# Reshaping a nanobody against a peptidase M15A domain

A glutamate set among leucines and a methionine was the most distinctive residue of this site, a charge on a partly greasy helical surface. It belonged to a peptidase M15A C-terminal domain-containing protein from a marine sediment metagenome, and the binder was a nanobody.

Target: MTYLEFCLAIRELQMSARFSVTSWWRSPERNKKVGGVGNSWHLCGRGLDVIPDTDEDRAEILRLAPILDLEVINEGDHLHLEPKK

Starting nanobody: QVQLVESGGGLVQPGGSLRLSCAASGSSFNALVQGWYRQAPGKQRELVAHITLLGRLIYADSVKGRFTISRDNAKNTVYLQMNSLKPEDTAVYYCNEVRFRRFGGKPLSDDDYDSWGQGTQVTVSS

Folding the sequences together gives this model.
Amino acid sequence: MTYLEFCLAIRELQMSARFSVTSWWRSPERNKKVGGVGNSWHLCGRGLDVIPDTDEDRAEILRLAPILDLEVINEGDHLHLEPKK
Amino acid sequence: QVQLVESGGGLVQPGGSLRLSCAASGSSFNALVQGWYRQAPGKQRELVAHITLLGRLIYADSVKGRFTISRDNAKNTVYLQMNSLKPEDTAVYYCNEVRFRRFGGKPLSDDDYDSWGQGTQVTVSS
């Protein structure tokens, strides 16, 4: 999945679910500071951390993300979106 | 409600080609993803190909380079061109449409987030 394809997938998701972005692009220095892995998708702009507005929006993200070729990882206080392997 | 009707299945020799069609009727303005799944006897249904609202194409690894999904919005029809068919492609092929739960920021009252066709048999036999 390219950067453009990732952006389109997020746009498609946004059409059906409401969420706020809490992290997107990270510099290597910032990535280390927040405990990110060395090959983090945030380093190339294809990793996105979001907070759903409601439980219904959360359910919609979980339903649609795999269909849109995205992986969803629950990180406790937010959801992490990245390209499906 | 959206009704999906597949056509174009049949019996074909290995290396042959088929083109499946899926005609949608009814309201499909909230379609996010349209595509094809398949199910062989005794196996789970698996993704074959998707085309998204914004035109992204998603293929299963097993069909990449052999199958091509396309859409004709004027005819409300999605196609699957299947080339270089193999015996392992033998399955019932189902057309599928995944809908938004919301569209344009408005909740939709539709109980059915997915629509499925009746299936069309594809048999690849030497």
């Amino acid at each position: 999945m390219t950067y453009l394809e990732f952006c389109l997938a997020i746009r498609e998701l946004q059409m059906s679910a409401r969420f706020s972005v809490t992290s997107w692009w990270r510099s290597p220095e910032r990535n280390k500071k927040v405990g990110g892995v060395g090959n983090s998708w945030h380093l190339c702009g294809r990793g996105l951390d979001v907070i759903p507005d409601t439980d219904e929006d959360r359910a919609e993200i979980l339903r649609l993300a795999p269909i849109l070729d995205l992986e969803v990882i629950n990180e406790g206080d937010h959801l992490h979106l990245e390209p499906k392997k | 409600q959206v009704q999906l009707v597949e056509s174009g299945g049949g019996l074909v020799q290995p290396g042959g080609s088929l083109r499946l069609s899926c005609a949608a009727s009814g309201s499909s303005f909230n379609a996010l993803v349209q595509g094809w799944y398949r199910q062989a006897p005794g196996k789970q249904r698996e993704l074959v190909a998707h085309i998204t609202l914004l035109g992204r194409l998603i293929y299963a690894d097993s069909v990449k380079g052999r199958f091509t999904i396309s859409r004709d919005n004027a005819k409300n029809t999605v196609y699957l061109q299947m080339n270089s068919l193999k015996p392992e492609d033998t399955a019932v092929y189902y057309c599928n449409e995944v809908r938004f739960r919301r569209f344009g920021g408005k909740p939709l009252s539709d109980d059915d987030y997915d629509s499925w066709g009746q299936g069309t048999q594809v048999t690849v036999s030497s």

Nothing was tested at the bench: all structures and effects on binding were computed. Numbering runs sequentially along each chain, not by an antibody scheme, making that glutamate the target's Glu12. In each round, a script made substitutions in the nanobody, and the variant was compared with the best design so far, the template.

## 1. R56H, R99Y and R102W

In CDR2, Arg56 lay against the target's Glu5, Leu8 and Ala9, formed a salt bridge with Glu12 and hydrogen-bonded to the Leu68 backbone. In CDR3, Arg99's backbone bonded to target Arg63, while Arg102 touched Ser16 and paired with Asp57.

The variant ranked far worse and could not be placed reliably. Lost charge pairing may have contributed, but no single substitution could be blamed.

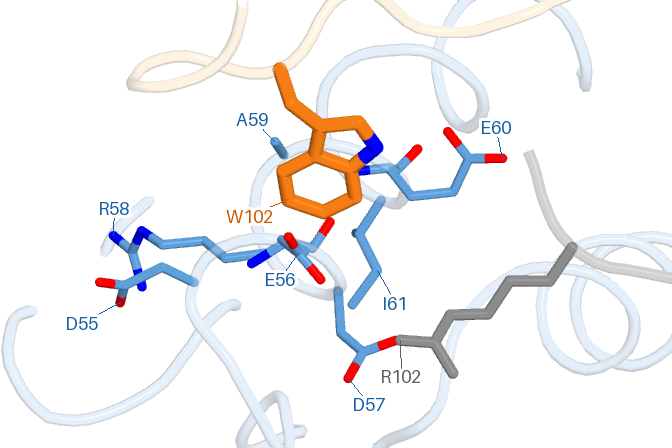
R102W overlaid on the earlier pose near target Glu56, Asp57 and Glu60, with the old side chain gray, the new one orange and the target blue. Dashes in these pictures mark polar contacts in a single prediction; the text follows the consensus of the predictions, so the two can differ.

## 2. F100P

Phe100 in CDR3 rested on the target's Met15 and Ser16. With proline there, the nanobody was a better predicted binder and became the template.

Pro100 touched only Ser16, so extra contact did not explain the gain. Proline restricts the backbone and may have steadied the loop.

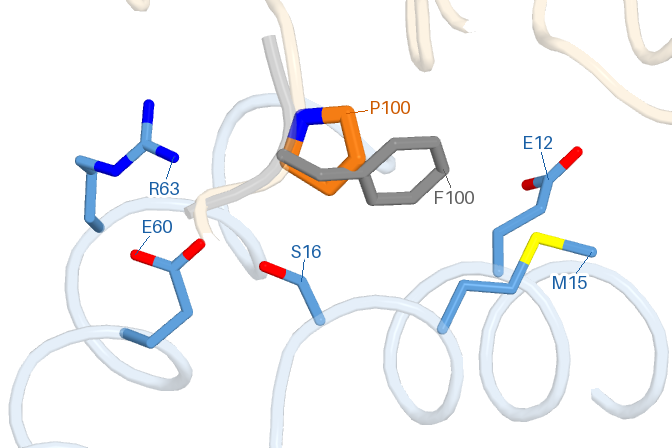
F100P beside target Met15 and Ser16.

## 3. T52N, R56K and G105S

Thr52 in CDR2 hydrogen-bonded to target Glu12, the salt-bridge partner of Arg56. Gly105 in CDR3 grazed target Met15.

This combination was predicted to bind far more weakly, with no dependable pose. Lysine retained the charge but lacked arginine's broad hydrogen-bonding tip, though the other substitutions could also have been responsible.

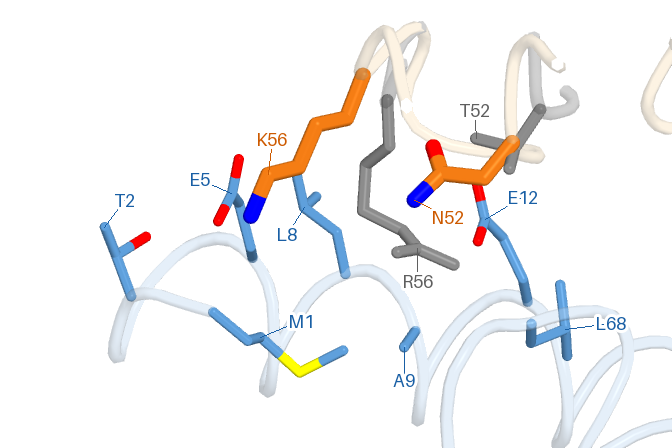
R56K and T52N overlaid on the earlier pose, near target Leu8, Glu12 and Leu68.

## 4. F103Y

Phe103 in CDR3 only brushed target Met15. Adding a hydroxyl left the ranking about the same, and the template stayed.

Tyr103 was equally peripheral, which probably explained the indifference. Neighbouring Arg102 lost its hold on target Ser16 without evident cost.

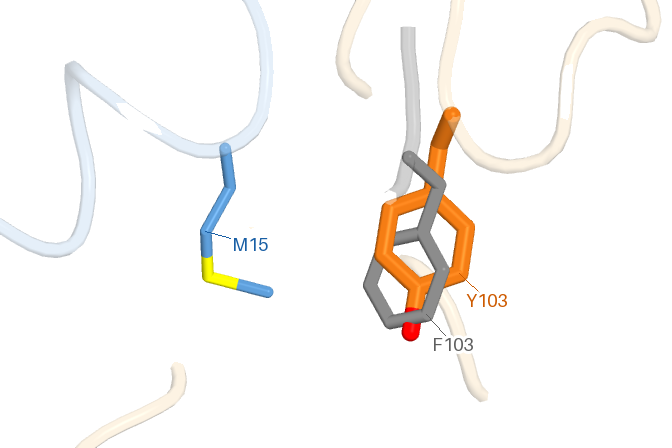
F103Y beside target Met15.

## 5. I58M, R99Q and G104M

Ile58 in CDR2 touched target Asp69, Arg99 bonded to Arg63 through its backbone, and Gly104 in CDR3 skimmed Met15. The variant performed much like the template in silico and was not kept.

Met58 and Gln99 preserved the old contacts, and Met104 added a backbone hydrogen bond with Met15. The binder's His50 and Arg56 gained polar links to Asp69, while its Leu32 left target Leu68. Gains and losses may have cancelled.

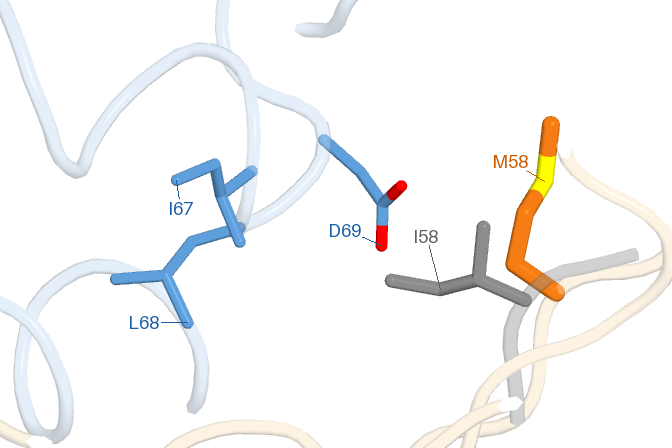
I58M near target Ile67, Leu68 and Asp69.

## 6. L53I

Leu53 in CDR2 sat against target Met15. Its isomer, isoleucine, was expected to enhance affinity and was carried forward.

Ile53 still met Met15, but its neighbours shifted: His50 bonded to the target's Ile67 backbone, Arg56 settled against Glu12, and Leu54 lost a backbone bond to Glu12. Branching closer to the main chain may have seated the loop better.

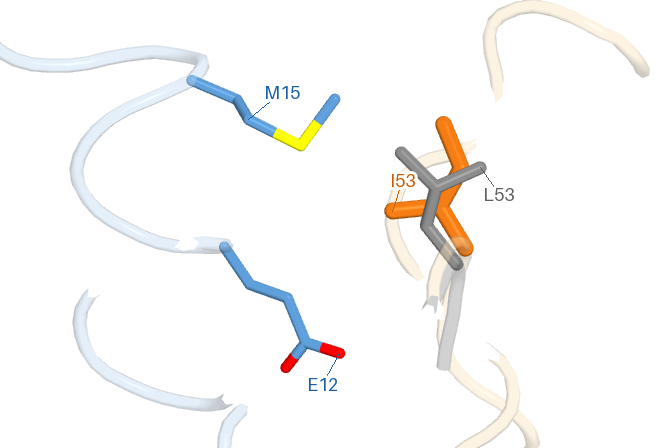
L53I beside target Glu12 and Met15.

## 7. I58V, R101L and D114Y

Ile58 contacted target Leu68 and Asp69. In CDR3, Arg101 leaned on Glu60 and made backbone bonds to it and Ser16, while Asp114 formed a salt bridge with Arg63.

The variant was a far poorer predicted binder, and its position on the target was uncertain. Removing charges beside oppositely charged target residues was a plausible cause, though none of the substitutions was isolated.

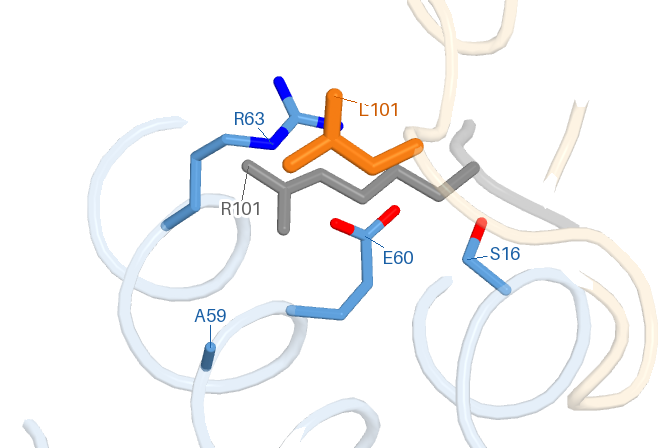
R101L near target Ser16, Glu60 and Arg63.

## 8. P100F

Pro100 touched target Ser16, and this substitution restored the original phenylalanine. It ranked far worse, yielding no trustworthy complex.

The starting design had docked with Phe100, so the ring was not inherently incompatible. Proline's restraint may have mattered more alongside Ile53, but the contacts could not explain so large a drop.

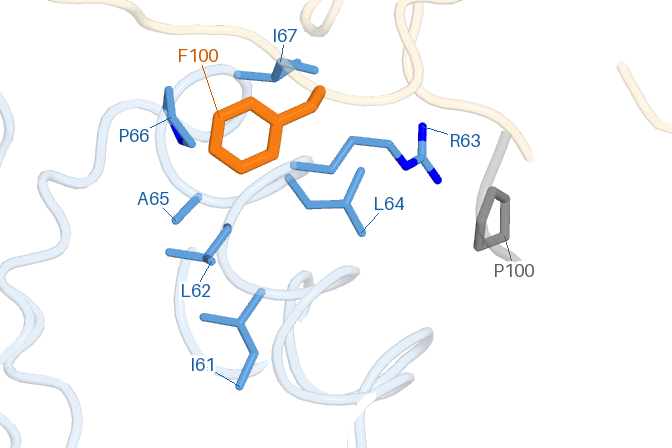
P100F overlaid on the earlier pose, near target Arg63, Leu64 and Ile67.

## 9. R56G

Arg56 stretched across target Leu8, Ala9 and Glu12, pairing with the glutamate and bonding to the Leu68 backbone. Glycine was expected to reduce affinity sharply.

No convincing pose emerged. This lone substitution suggested that the arginine was an anchor, although glycine might also have loosened the loop.

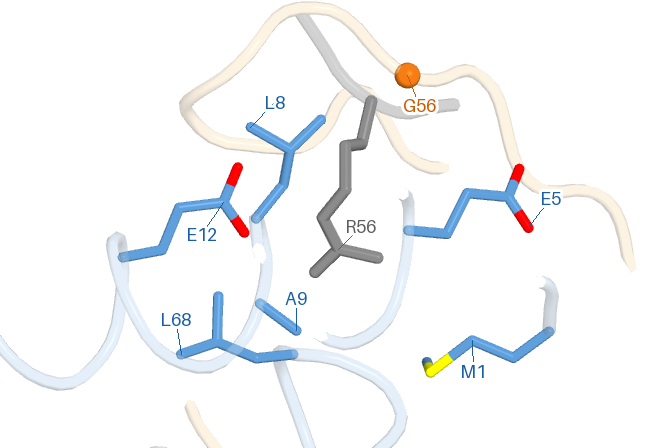
R56G overlaid on the earlier pose, near target Leu8, Ala9, Glu12 and Leu68.

## 10. A31P, H50N and F103Y

Ala31 in CDR1 had no lasting target contact, His50 in CDR2 bonded to the target's Ile67 backbone, and Phe103 brushed Met15. The variant outperformed the template in silico, and all three substitutions were kept.

Pro31 and Tyr103 made no steady contact, Asn50 only grazed Ile67, and the binder's Asp114 lost its salt bridge to Arg63. Stiffening of CDR1 may have helped, as may Arg102 no longer lying near the target's like-charged Arg18. F103Y alone had been neutral earlier, but the credit could not be assigned.

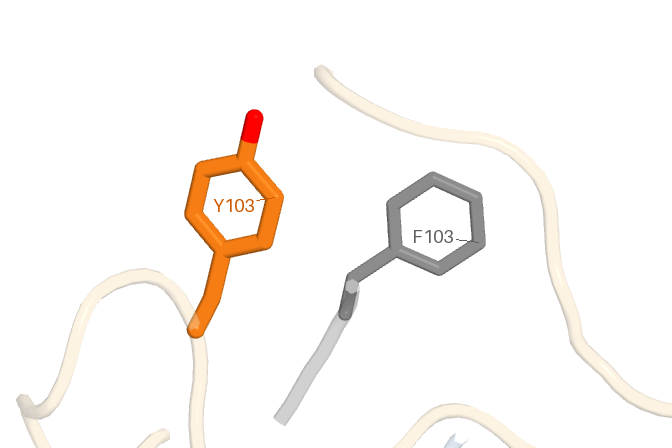
F103Y with the old binder overlaid on the new pose and no target residue close enough to draw.

## 11. L32A

Leu32 in CDR1 nestled among the target's Glu12, Met15, Leu64 and Leu68. The alanine variant was predicted to bind more weakly and was dropped.

Ala32 held none of those contacts, and the binder's Ile53 came off Met15. New CDR2 backbone bonds to Glu12 apparently could not replace a side chain that filled this largely hydrophobic patch.

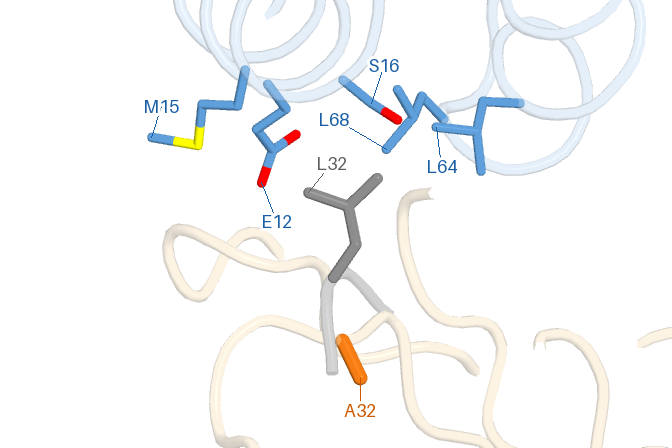
L32A among target Glu12, Met15, Leu64 and Leu68.

## 12. D114N

Asp114 by now had no persistent contact with the target. Neutralizing it left predicted affinity essentially unchanged, so the template stood.

Asn114 also stayed clear, suggesting that this charge mattered little in the current pose.

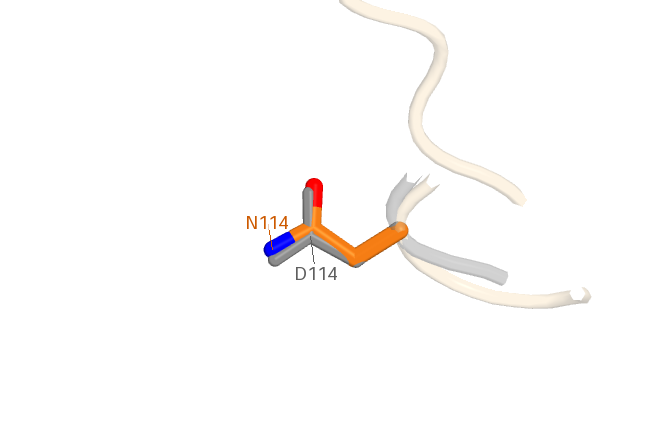
D114N, with no target residue near enough to draw.

## 13. L54D, R56L and P100A

Leu54 in CDR2 lay along target Arg11 and Glu12, Arg56 paired with Glu12, and Pro100 met Ser16. The variant underperformed badly in silico and found no reliable placement.

An acid had arrived beside Glu12 just as its positive partner was removed, and CDR3 had lost its proline. Any of these could have hurt.

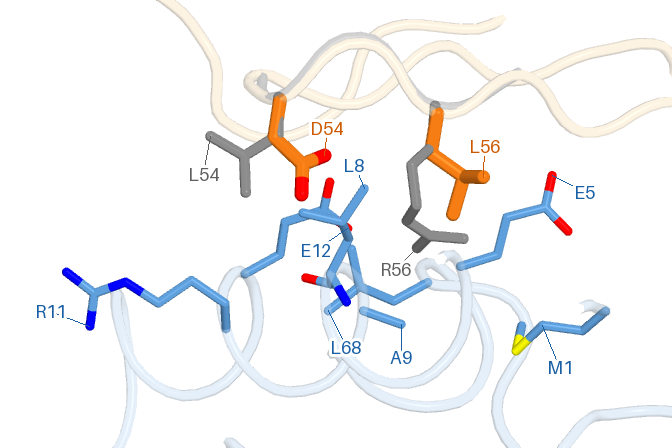
R56L and L54D overlaid on the earlier pose, near target Leu8, Arg11 and Glu12.

## 14. V33F, I53D and L54R

Val33 in CDR1 touched target Ile67, Ile53 covered Met15, and Leu54 flanked Arg11 and Glu12. Together, the substitutions made a much poorer predicted binder, without a credible pose.

Crowding at Ile67, a charge against Met15 and repulsion from Arg11 were all possible, and this round could not separate them.

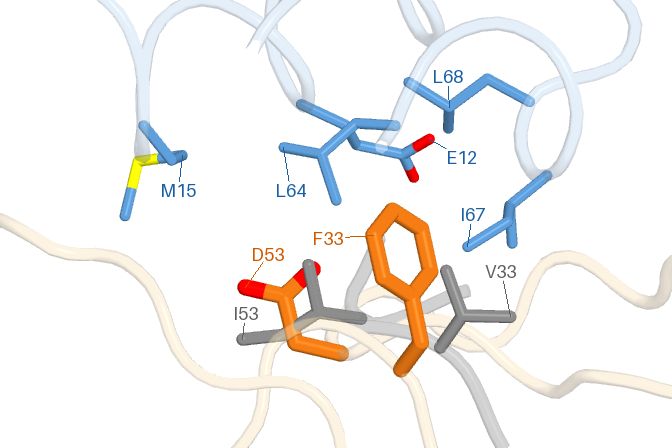
V33F and I53D near target Met15, Ile67 and Leu68.

## 15. V33R

Val33 made a compact nonpolar contact with target Ile67. Arginine in its place ranked far worse, and the complex could not be modelled with confidence.

A long, charged side chain probably fitted poorly here. Limited space would also be consistent with the previous round's phenylalanine.

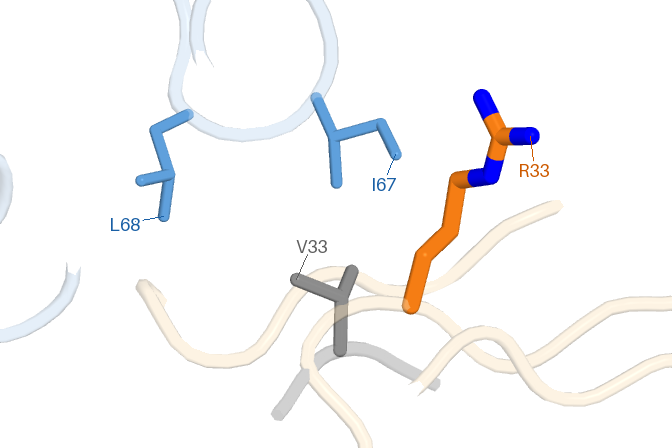
V33R beside target Ile67 and Leu68.

## 16. L32P

Leu32 occupied the patch formed by target Glu12, Met15, Leu64 and Leu68. With proline, the nanobody was predicted to bind much more weakly.

Like alanine, Pro32 kept no steady contact, and CDR2 rearranged around Glu12. The steeper loss may have reflected backbone strain from a proline directly after Pro31.

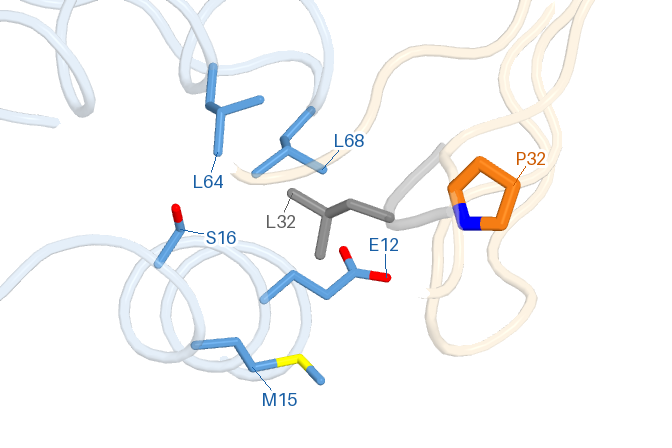
L32P among target Glu12, Met15, Leu64 and Leu68.

## 17. R56Q

Arg56 spanned target Glu5, Leu8, Ala9 and Glu12 and bonded to the Leu68 backbone. Glutamine was expected to reduce affinity and was not adopted.

Gln56 retained only the Leu8 contact, and the binder's Leu32 slipped off Leu68. The salt bridge and Leu68 hydrogen bond were gone, suggesting that both reach and a charged, hydrogen-bonding tip mattered.

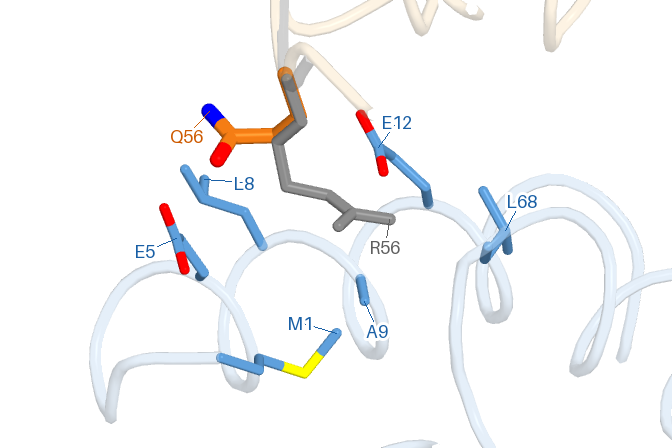
R56Q near target Leu8, Glu12 and Leu68.

## The best design

The template from round 10, carrying A31P, H50N, L53I, F100P and F103Y, was the best overall. It ranked far better than the start, although its predicted interface was only moderately confident.

Final nanobody: QVQLVESGGGLVQPGGSLRLSCAASGSSFNPLVQGWYRQAPGKQRELVANITILGRLIYADSVKGRFTISRDNAKNTVYLQMNSLKPEDTAVYYCNEVRPRRYGGKPLSDDDYDSWGQGTQVTVSS

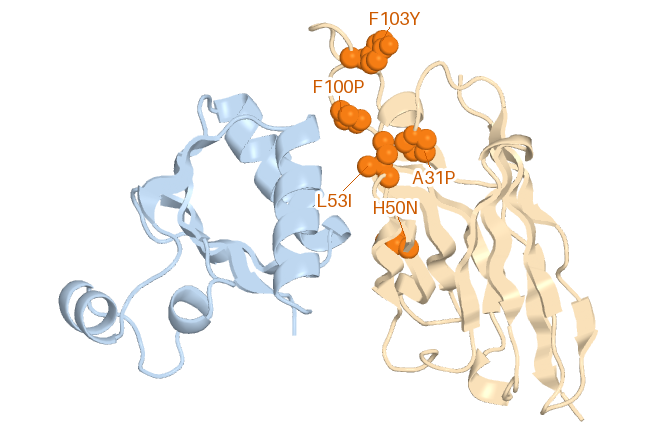
The final complex, with the target pale blue, the binder pale orange and the side chains that differ from the start as orange spheres.

## What this target wants

The predictions favored surrounding the target's Glu12 with CDR2. Binder Arg56 supplied the salt bridge and reached the Leu68 backbone, Thr52 added a hydrogen bond, and Leu54 lay alongside. Every variant lacking Arg56 ranked worse, though only glycine and glutamine were tried alone.

On the nonpolar surface, the predictions favored aliphatic binder side chains: Leu32 against Met15, Leu64 and Leu68, compact Val33 against Ile67, and Ile53 against Met15. In CDR3 they preferred proline to phenylalanine at position 100, beside target Ser16. Arg101 retained contact with target Glu60, but its importance was never isolated.

The changes to avoid, by these predictions, were replacing Arg56, shortening Leu32 or making it proline, and putting a large charged side chain at position 33. Conservative substitutions at peripheral positions 103 and 114 made little difference on their own.